The surface this binder covers is made of short helical stretches and a connecting loop. Leucines, an isoleucine, a proline and a cysteine form a nonpolar patch, bordered by lysines, arginines and aspartates. It belongs to ATP synthase subunit delta from an unclassified Elusimicrobiota bacterium.

Target sequence: MQSSDRVLAWRYARALFDSACEAREESRVHEDLSSAYGLILKCLPLLKHPRIDAADKKKKLDRALGKKVSVQTLRFLKLLIDKKRFELLPMIAANFGKQLAEKNNSAKAYVRASAPLSADADKKLKETLKNFAGKNIELEVKIDPEILGGVVVRLGDWVLDSSLRGKLRMLSKTLANAAAA

The starting design is a helical minibinder of 71 residues that meets this surface with helices 1 and 3: SRKDRRLKRLLSEALELMIAYGQSKDPKEKERLREMLRKAMERAEEAVKEGLMDVSLYNVIKNVYEEVLAD

The predicted pose of the binder on its target:
């Protein structure tokens, strides 16, 4: 496999993945590629062969897969036939699955801080959140001048407020409780 | 040409039979399709002997046949 084929396959896989995500079909497209994969691999030497007309290949794919896979998946397979890139399909499918797995295994944490995080703070925060969530963490940091110190972190339903304002609220609550006692 | 038309027809038939074989879950239908594929290979062998088909193309069909029908 040529190194240029790897780059081209990656580009096709990325384009398909982005399109599927925009349509909220990335899981369905992955299932479609997986379910048709065995058939496609067995037929690949003939499906890529230039002596079979592209129209004939597409008609046979329509008949075989038209009721089994999504319109987007079938359209993509026909595009590969038209571009004479069908031999790249195994690499495209593998790369698509990898991109889907990376998307599903990561969670985004939204961080508000008064200043950019140091490399050490970034690393420690990611490790803490990873241990908590069981997933790889992407930090999206927004500089917020109203944060008086520390950070406010949101991960899904969870909020960690280690800002000075948050600490003052906890102290005020503690003092109010002690006075009542 | 007549040679080109015959070659295209052999390849298109092989593709159709292999798709049908790969989709079938009925053992009797699969056995019938194996026999049809075997006959398609015989026609390809004849085309090679007649100089109508390149040996490298024949080997593509043969490898596919062997991989699919060895199940």
């Amino acid at each position: 496999m040529q190194s240029s084929d790897r780059v081209l396959a990656w580009r096709y896989a990325r384009a398909l993945f982005d399109s599927a995500c925009e349509a909220r079909e990335e899981s369905r497209v992955h299932e479609d590629l997986s379910s048709a994969y065995g058939l496609i691999l067995k037929c690949l030497p003939l499906l890529k062969h230039p002596r079979i007309d592209a129209a004939d290949k597409k008609k046979k794919l329509d008949r075989a897969l038209g009721k089994k896979v999504s319109v987007q998946t079938l359209r993509f397979l026909k595009l590969l036939i038209d571009k004479k890139r069908f031999e790249l399909l195994p690499m495209i499918a593998a790369n698509f699955g990898k991109q889907l797995a990376e998307k599903n295994n990561s969670a985004k944490a939204y961080v508000r801080a008064s200043a950019p995080l140091s490399a050490d703070a970034d690393k420690k925060l990611k490790e803490t959140l990873k241990n908590f969530a069981g997933k790889n963490i992407e930090l999206e940091v927004k500089i917020d001048p109203e944060i008086l110190g520390g950070v406010v972190v949101r991960l899904g339903d969870w909020v960690l407020d280690s800002s000075l304002r948050g600490k003052l609220r906890m102290l005020s609550k503690t003092l109010a409780n002690a006075a009542a006692a | 040409s007549r040679k080109d038309r015959r070659l295209k027809r052999l390849l298109s038939e092989a593709l159709e039979l292999m798709i049908a074989y790969g989709q079938s879950k009925d053992p009797k239908e699969k056995e019938r399709l194996r026999e049809m594929l075997r006959k398609a290979m015989e026609r390809a062998e004849e085309a090679v002997k007649e100089g109508l088909m390149d040996v490298s193309l024949y080997n593509v069909i043969k490898n596919v046949y062997e991989e699919v029908l060895a199940d």

Every structure and binding outcome here comes from computation, not experiment. Each mutant is built on the running best, initially the starting design, and compared with it.

## Serine 12 to tyrosine

On binder helix 1, Ser12 hydrogen bonds to the target's Asp56 and Lys60. The tyrosine mutant shows far poorer predicted binding. It has no reliable modelled position on the target, but a large ring probably cannot fit where serine makes its close polar contacts.

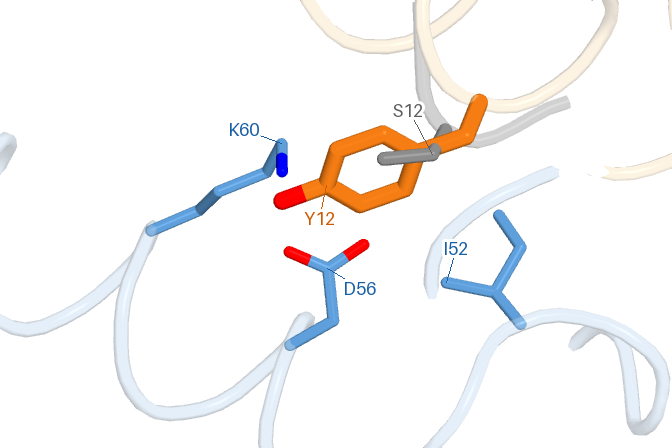
Serine 12 (gray) to tyrosine (orange), overlaid on the earlier pose, with target Ile52, Asp56 and Lys60 in blue. These views use one predicted model apiece and draw its polar contacts as dashes; the text counts only contacts that most of the models share.

## Alanine 14 to leucine

The binder's Ala14 only grazes target Leu46. With leucine here, the predicted strength of binding shrinks sharply. No dependable complex emerges, and the light contact may have reflected a space with room for little more than a methyl group.

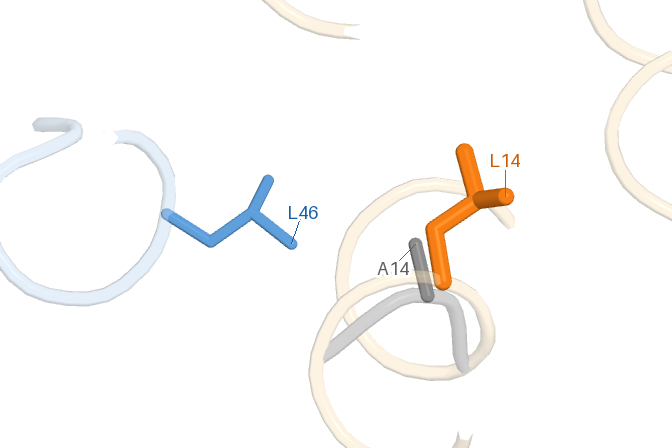
Alanine 14 to leucine, overlaid on the earlier pose beside target Leu46.

## Leucine 11 to tryptophan

Binder Leu11 rests against Arg51 and Ile52 in the target's loop. With tryptophan in place, the binder is expected to bind far worse. Its placement becomes uncertain, perhaps because the rigid double ring is too broad to settle against the loop.

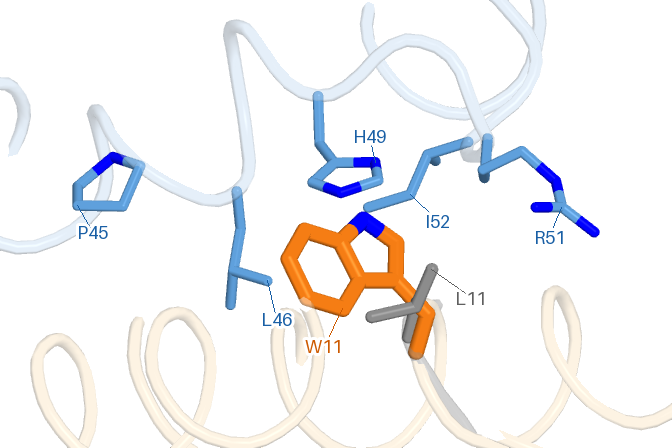
Leucine 11 to tryptophan, overlaid on the earlier pose near target Leu46, Arg51 and Ile52.

## Glutamate 16 to arginine, valine 64 to alanine

The binder's Glu16 forms salt bridges with target Lys60 and Arg63, while its Val64, on helix 3, touches target Pro45. Carrying both changes, the binder is predicted to bind far worse than the running best. No clear arrangement emerges. Arginine could repel the positive partners and alanine could give up packing, but their effects cannot be separated.

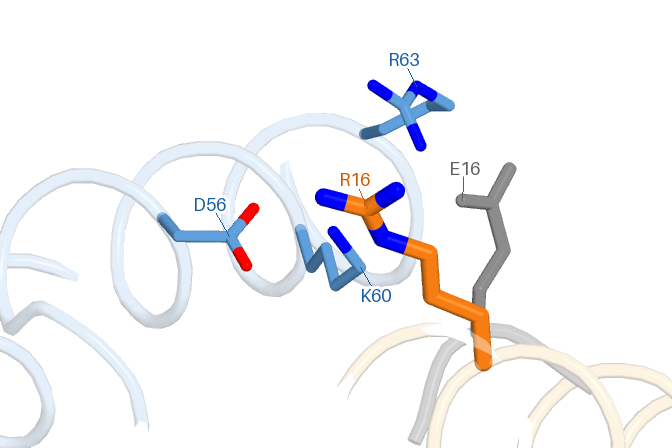
Glutamate 16 to arginine, overlaid on the earlier pose near target Asp56, Lys60 and Arg63.

## Leucine 15 to glutamate

Binder Leu15 nestles among the target's Cys43, Leu46, Leu47, Ile52 and Lys60. Should it become glutamate, predicted recognition of the target deteriorates severely. The new contacts are uncertain, though burying a charge in this mostly oily pocket is likely to be costly.

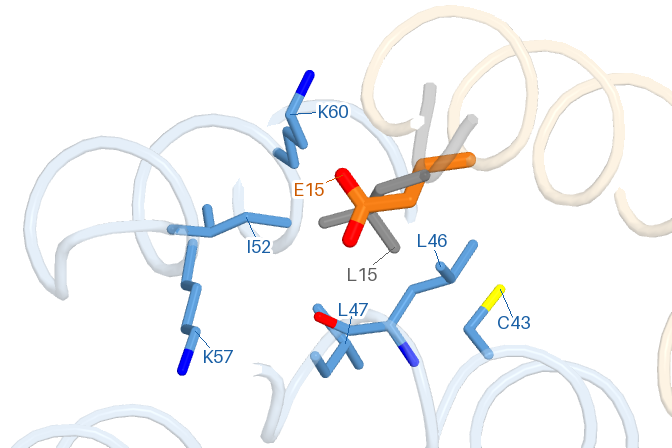
Leucine 15 to glutamate, with target Cys43, Leu46, Leu47 and Ile52.

## Aspartate 4 to glutamine, glutamine 23 to aspartate

At opposite ends of binder helix 1, Asp4 pairs with target Arg51, and Gln23 lies against target Leu39 and Ala64, hydrogen bonding to the alanine's backbone. Following these changes, the target is expected to be bound far worse than by the running best. The geometry is unresolved. Glutamine cannot form a salt bridge and aspartate cannot donate a hydrogen bond, so either could be responsible.

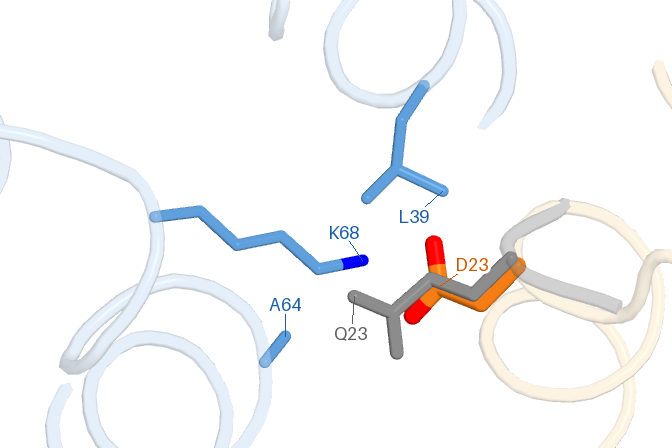
Glutamine 23 to aspartate, overlaid on the earlier pose near target Leu39, Ala64 and Lys68.

## Alanine 14 to phenylalanine

This mutant puts a ring in place of binder Ala14, at the edge of target Leu46. It shows much poorer predicted binding and no trustworthy placement. Leucine fares the same way, which suggests that bulk is the shared problem.

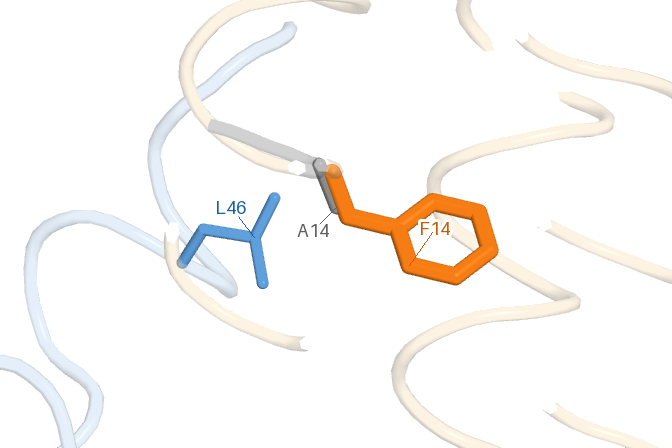
Alanine 14 to phenylalanine, overlaid on the earlier pose beside target Leu46.

## Leucine 15 to valine

Valine shortens binder Leu15 in the pocket around target Cys43, Leu47 and Ile52. For this mutant, computed binding strength drops steeply. No reliable complex shows why, but being nonpolar appears insufficient: valine lacks leucine's reach and is less comfortable in a helix.

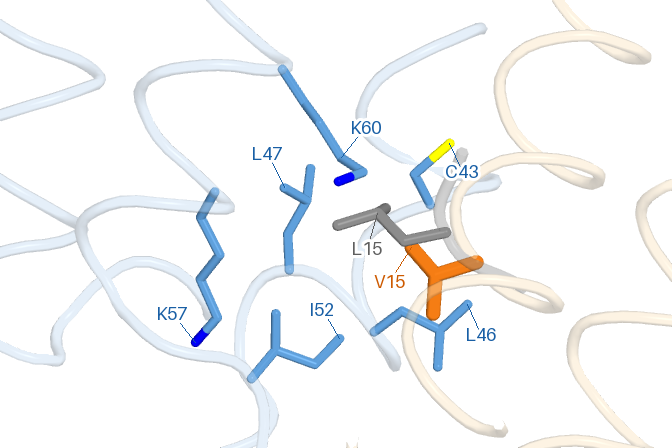
Leucine 15 to valine, overlaid on the earlier pose among target Cys43, Leu46, Leu47 and Ile52.

## Lysine 8 to leucine, leucine 57 to tyrosine

Binder Lys8 makes a salt bridge with target Asp53, and binder Leu57, on helix 3, leans on target His49. With both changes in place, the binder is predicted to bind much worse. It finds no convincing position. The lost charge pair, the larger ring or both may disturb its hold on the loop.

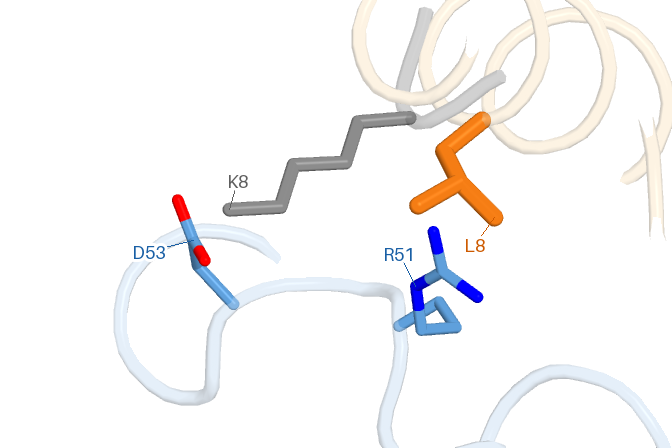
Lysine 8 to leucine, overlaid on the earlier pose near target Arg51 and Asp53.

## Serine 12 to aspartate

Aspartate brings a negative charge to where binder Ser12 bonds with target Asp56 and Lys60. Carrying it, the binder is expected to bind far worse than the running best. Its contacts cannot be assigned, but repulsion from target Asp56 may outweigh attraction to the lysine. Like tyrosine, aspartate may also simply be too large.

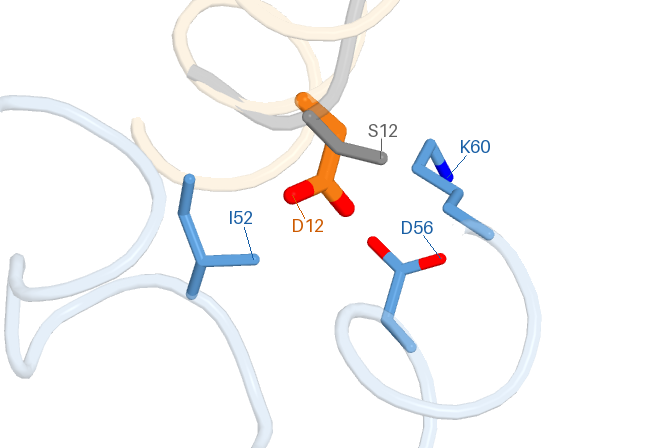
Serine 12 to aspartate, overlaid on the earlier pose near target Asp56 and Lys60.

## Leucine 11 to phenylalanine, serine 12 to aspartate

The same aspartate, facing target Asp56 and Lys60, now comes with a ring replacing binder Leu11 beside target Arg51 and Ile52. Should both changes be made, modelled recognition deteriorates badly, leaving the complex ill defined. Aspartate alone already causes a large loss, so this says little about phenylalanine except that it offers no rescue.

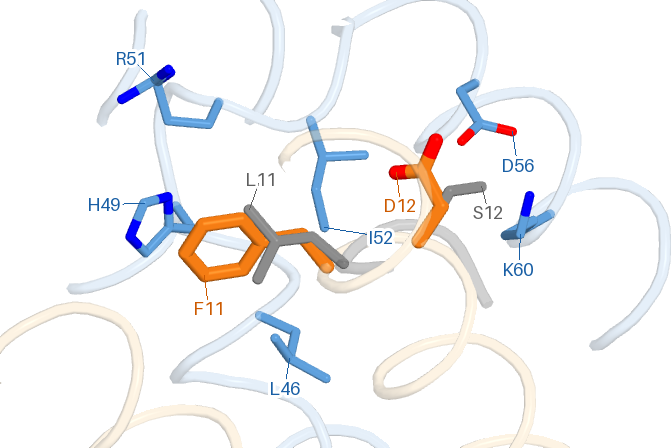
Leucine 11 to phenylalanine and serine 12 to aspartate, overlaid on the earlier pose near target Arg51, Ile52, Asp56 and Lys60.

## Isoleucine 19 to methionine

Binder Ile19 lightly brushes the target's Leu39, Cys43, Lys60 and Ala64. Following the change, the target is predicted to be bound about as well as by the running best. Methionine settles against target Lys60 and Ala64, but binder Gln23 loses its hydrogen bond to that alanine's backbone. Gain and loss may cancel, and the starting design remains the running best.

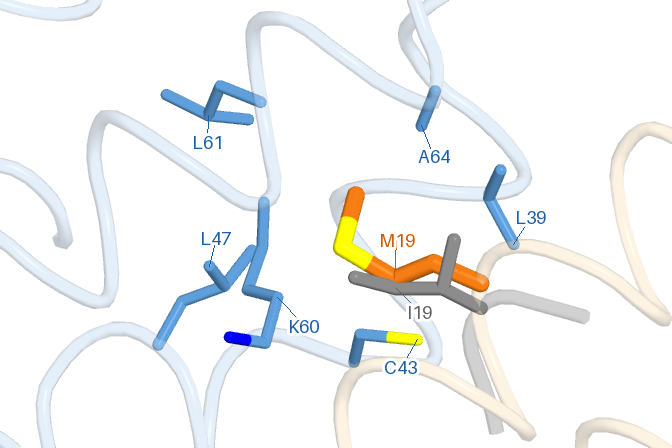
Isoleucine 19 to methionine, with target Leu39, Cys43, Lys60 and Ala64.

## Isoleucine 61 to phenylalanine

On binder helix 3, Ile61 just reaches target Leu46. The phenylalanine mutant shows far poorer computed binding, with no secure placement. So slight a contact does not explain the loss, though the ring might upset packing between the binder's own helices.

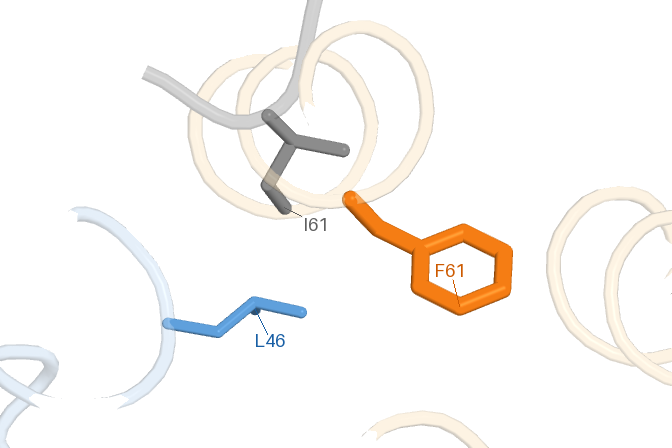
Isoleucine 61 to phenylalanine, beside target Leu46.

## Glutamate 16 to aspartate

This change takes one carbon from binder Glu16, the partner of target Lys60 and Arg63. The predicted strength of binding grows, and the mutant becomes the running best. Asp16 keeps the packing and salt bridge with target Lys60 but loses the bridge to Arg63 in this model. The contacts do not explain the gain, although a shorter side chain may cost less to hold still.

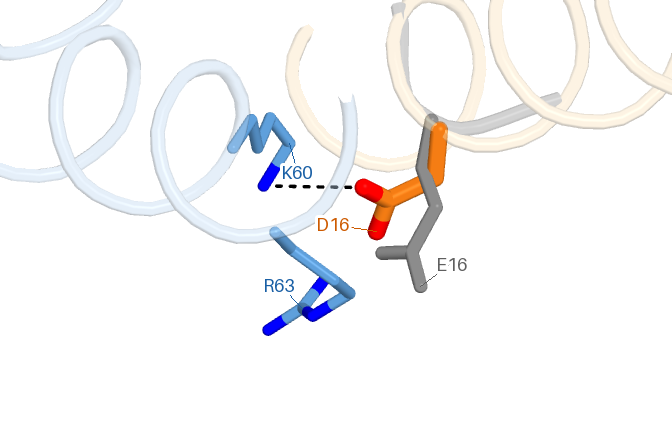
Glutamate 16 to aspartate, with target Lys60 and Arg63.

## Glycine 22 to valine

Late in binder helix 1, Gly22 scarcely meets target Leu39. With valine in place, the binder is expected to bind better, and the change is kept. Val22 sits against target Leu39 and Lys42, and binder Ile19 now also packs against that leucine. Valine probably fills a gap, and replacing flexible glycine may steady the helix.

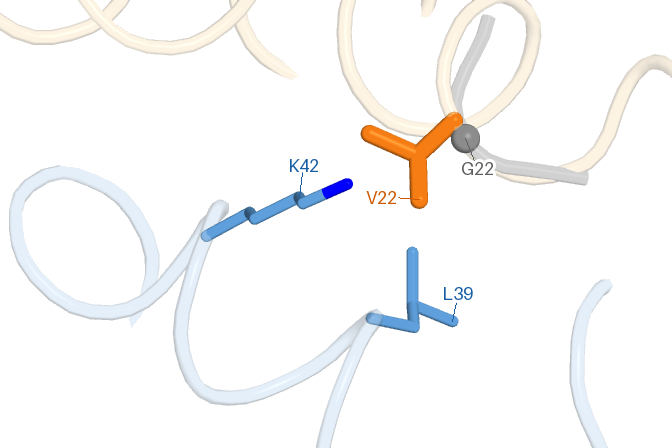
Glycine 22 to valine, with target Leu39 and Lys42.

## Lysine 8 to leucine, leucine 57 to arginine

In the running best, Lys8 lies against target Asp53 in a salt bridge, and Leu57 touches target His49. Carrying both changes, the binder is predicted to bind far worse, so neither is kept. Its position is uncertain. Both mutants containing Leu8 fare badly, which casts suspicion on the lost salt bridge, but both also remove binder Leu57.

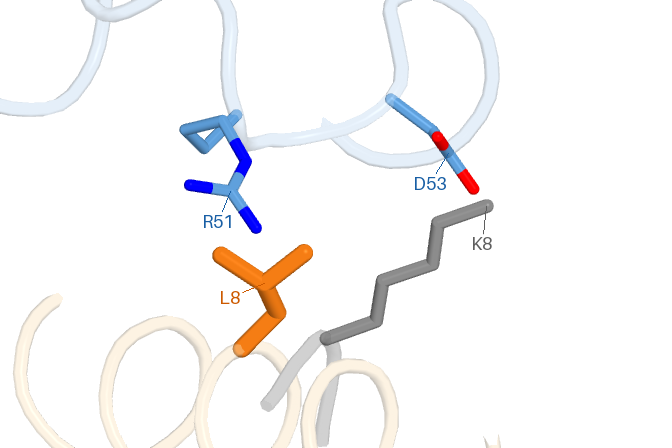
Lysine 8 to leucine, overlaid on the earlier pose near target Arg51 and Asp53.

## Valine 60 to isoleucine, valine 64 to threonine

On binder helix 3, Val60 touches target Pro45, and Val64 now touches target Pro45 and Leu46. With both changes made, predicted recognition improves, giving a new running best. Binder Ile60 keeps the proline contact, Thr64 keeps only the leucine contact, and Ser12 gains a backbone hydrogen bond to target Lys60. The pair may let the binder seat more snugly, but neither change can be credited alone.

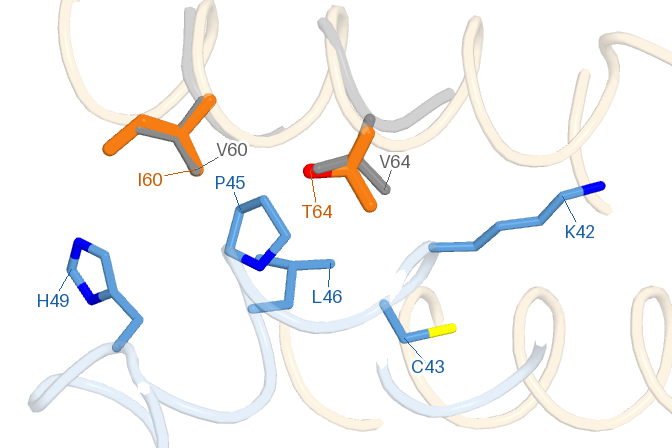
Valine 60 to isoleucine and valine 64 to threonine, with target Pro45 and Leu46.

## Leucine 7 to glutamine, threonine 64 to tyrosine

Binder Leu7 skims target Arg51, while binder Thr64 rests on target Leu46. Following these changes, the target is expected to be bound better than by the running best, and both are kept.

Gln7 stays marginal, whereas Tyr64 covers target Pro45 and Leu46 and hydrogen bonds to the backbone of target Lys42. Binder Glu67 gains a salt bridge to that lysine, and binder Leu11 and Ile60 now reach target Leu46. In exchange, the binder loses Ser12's backbone bond, Met18's packing against target Leu46 and Ile19's against target Lys60. The contacts point toward tyrosine as the cause, though no mutant isolates it.

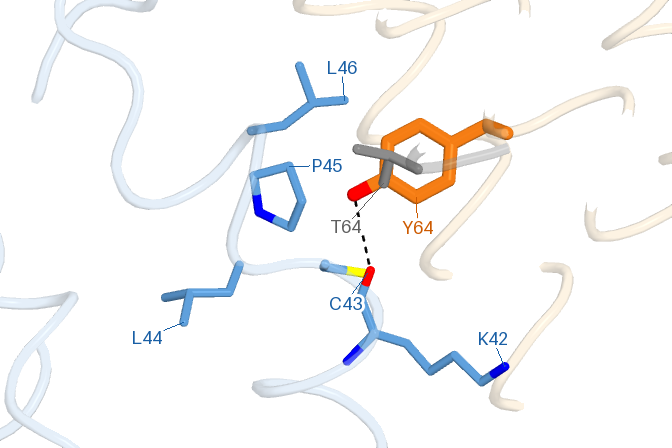
Threonine 64 to tyrosine, with target Lys42, Pro45 and Leu46.

## What this target wants

The best design overall carries Gln7, Asp16, Val22, Ile60 and Tyr64, and is predicted to bind far better than the start, with a confidently modelled interface.

Its sequence: SRKDRRQKRLLSEALDLMIAYVQSKDPKEKERLREMLRKAMERAEEAVKEGLMDVSLYNIIKNYYEEVLAD

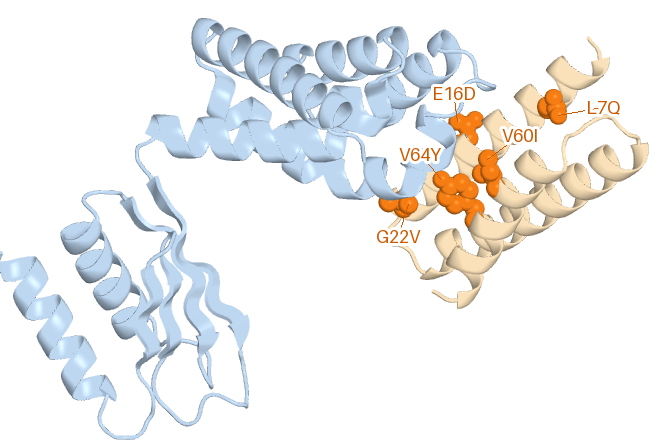
The whole final complex, with the target pale blue, the binder pale orange and side chains that differ from the start as orange spheres.

The predictions favor a closely fitted nonpolar center on binder helix 1. Leu15 fills the pocket formed by target Cys43, Leu46, Leu47 and Ile52, with Leu11 beside it. Around this center they favor matched polar partners: a small serine at binder position 12 for target Asp56 and Lys60, and an acid at 16, preferably aspartate, which reaches both target Lys60 and Arg63 in the final model.

Toward the edges, they favor added packing: valine at binder position 22 against target Leu39 and Lys42, and isoleucine at 60 with tyrosine at 64 over the patch formed by target Pro45 and Leu46. The binder's Asp4, Lys8 and Leu57 hold the target's loop, and its Gln23 bonds to the backbone of target Ala64. All four look worth keeping, though they are changed only in pairs.

The predictions disfavor a charged or shorter residue at binder position 15, tyrosine or aspartate at 12, tryptophan at 11 and probably a positive charge at 16. They also disfavor extra bulk at 14 and 61, where a light touch on the target does not seem to mean there is room to grow.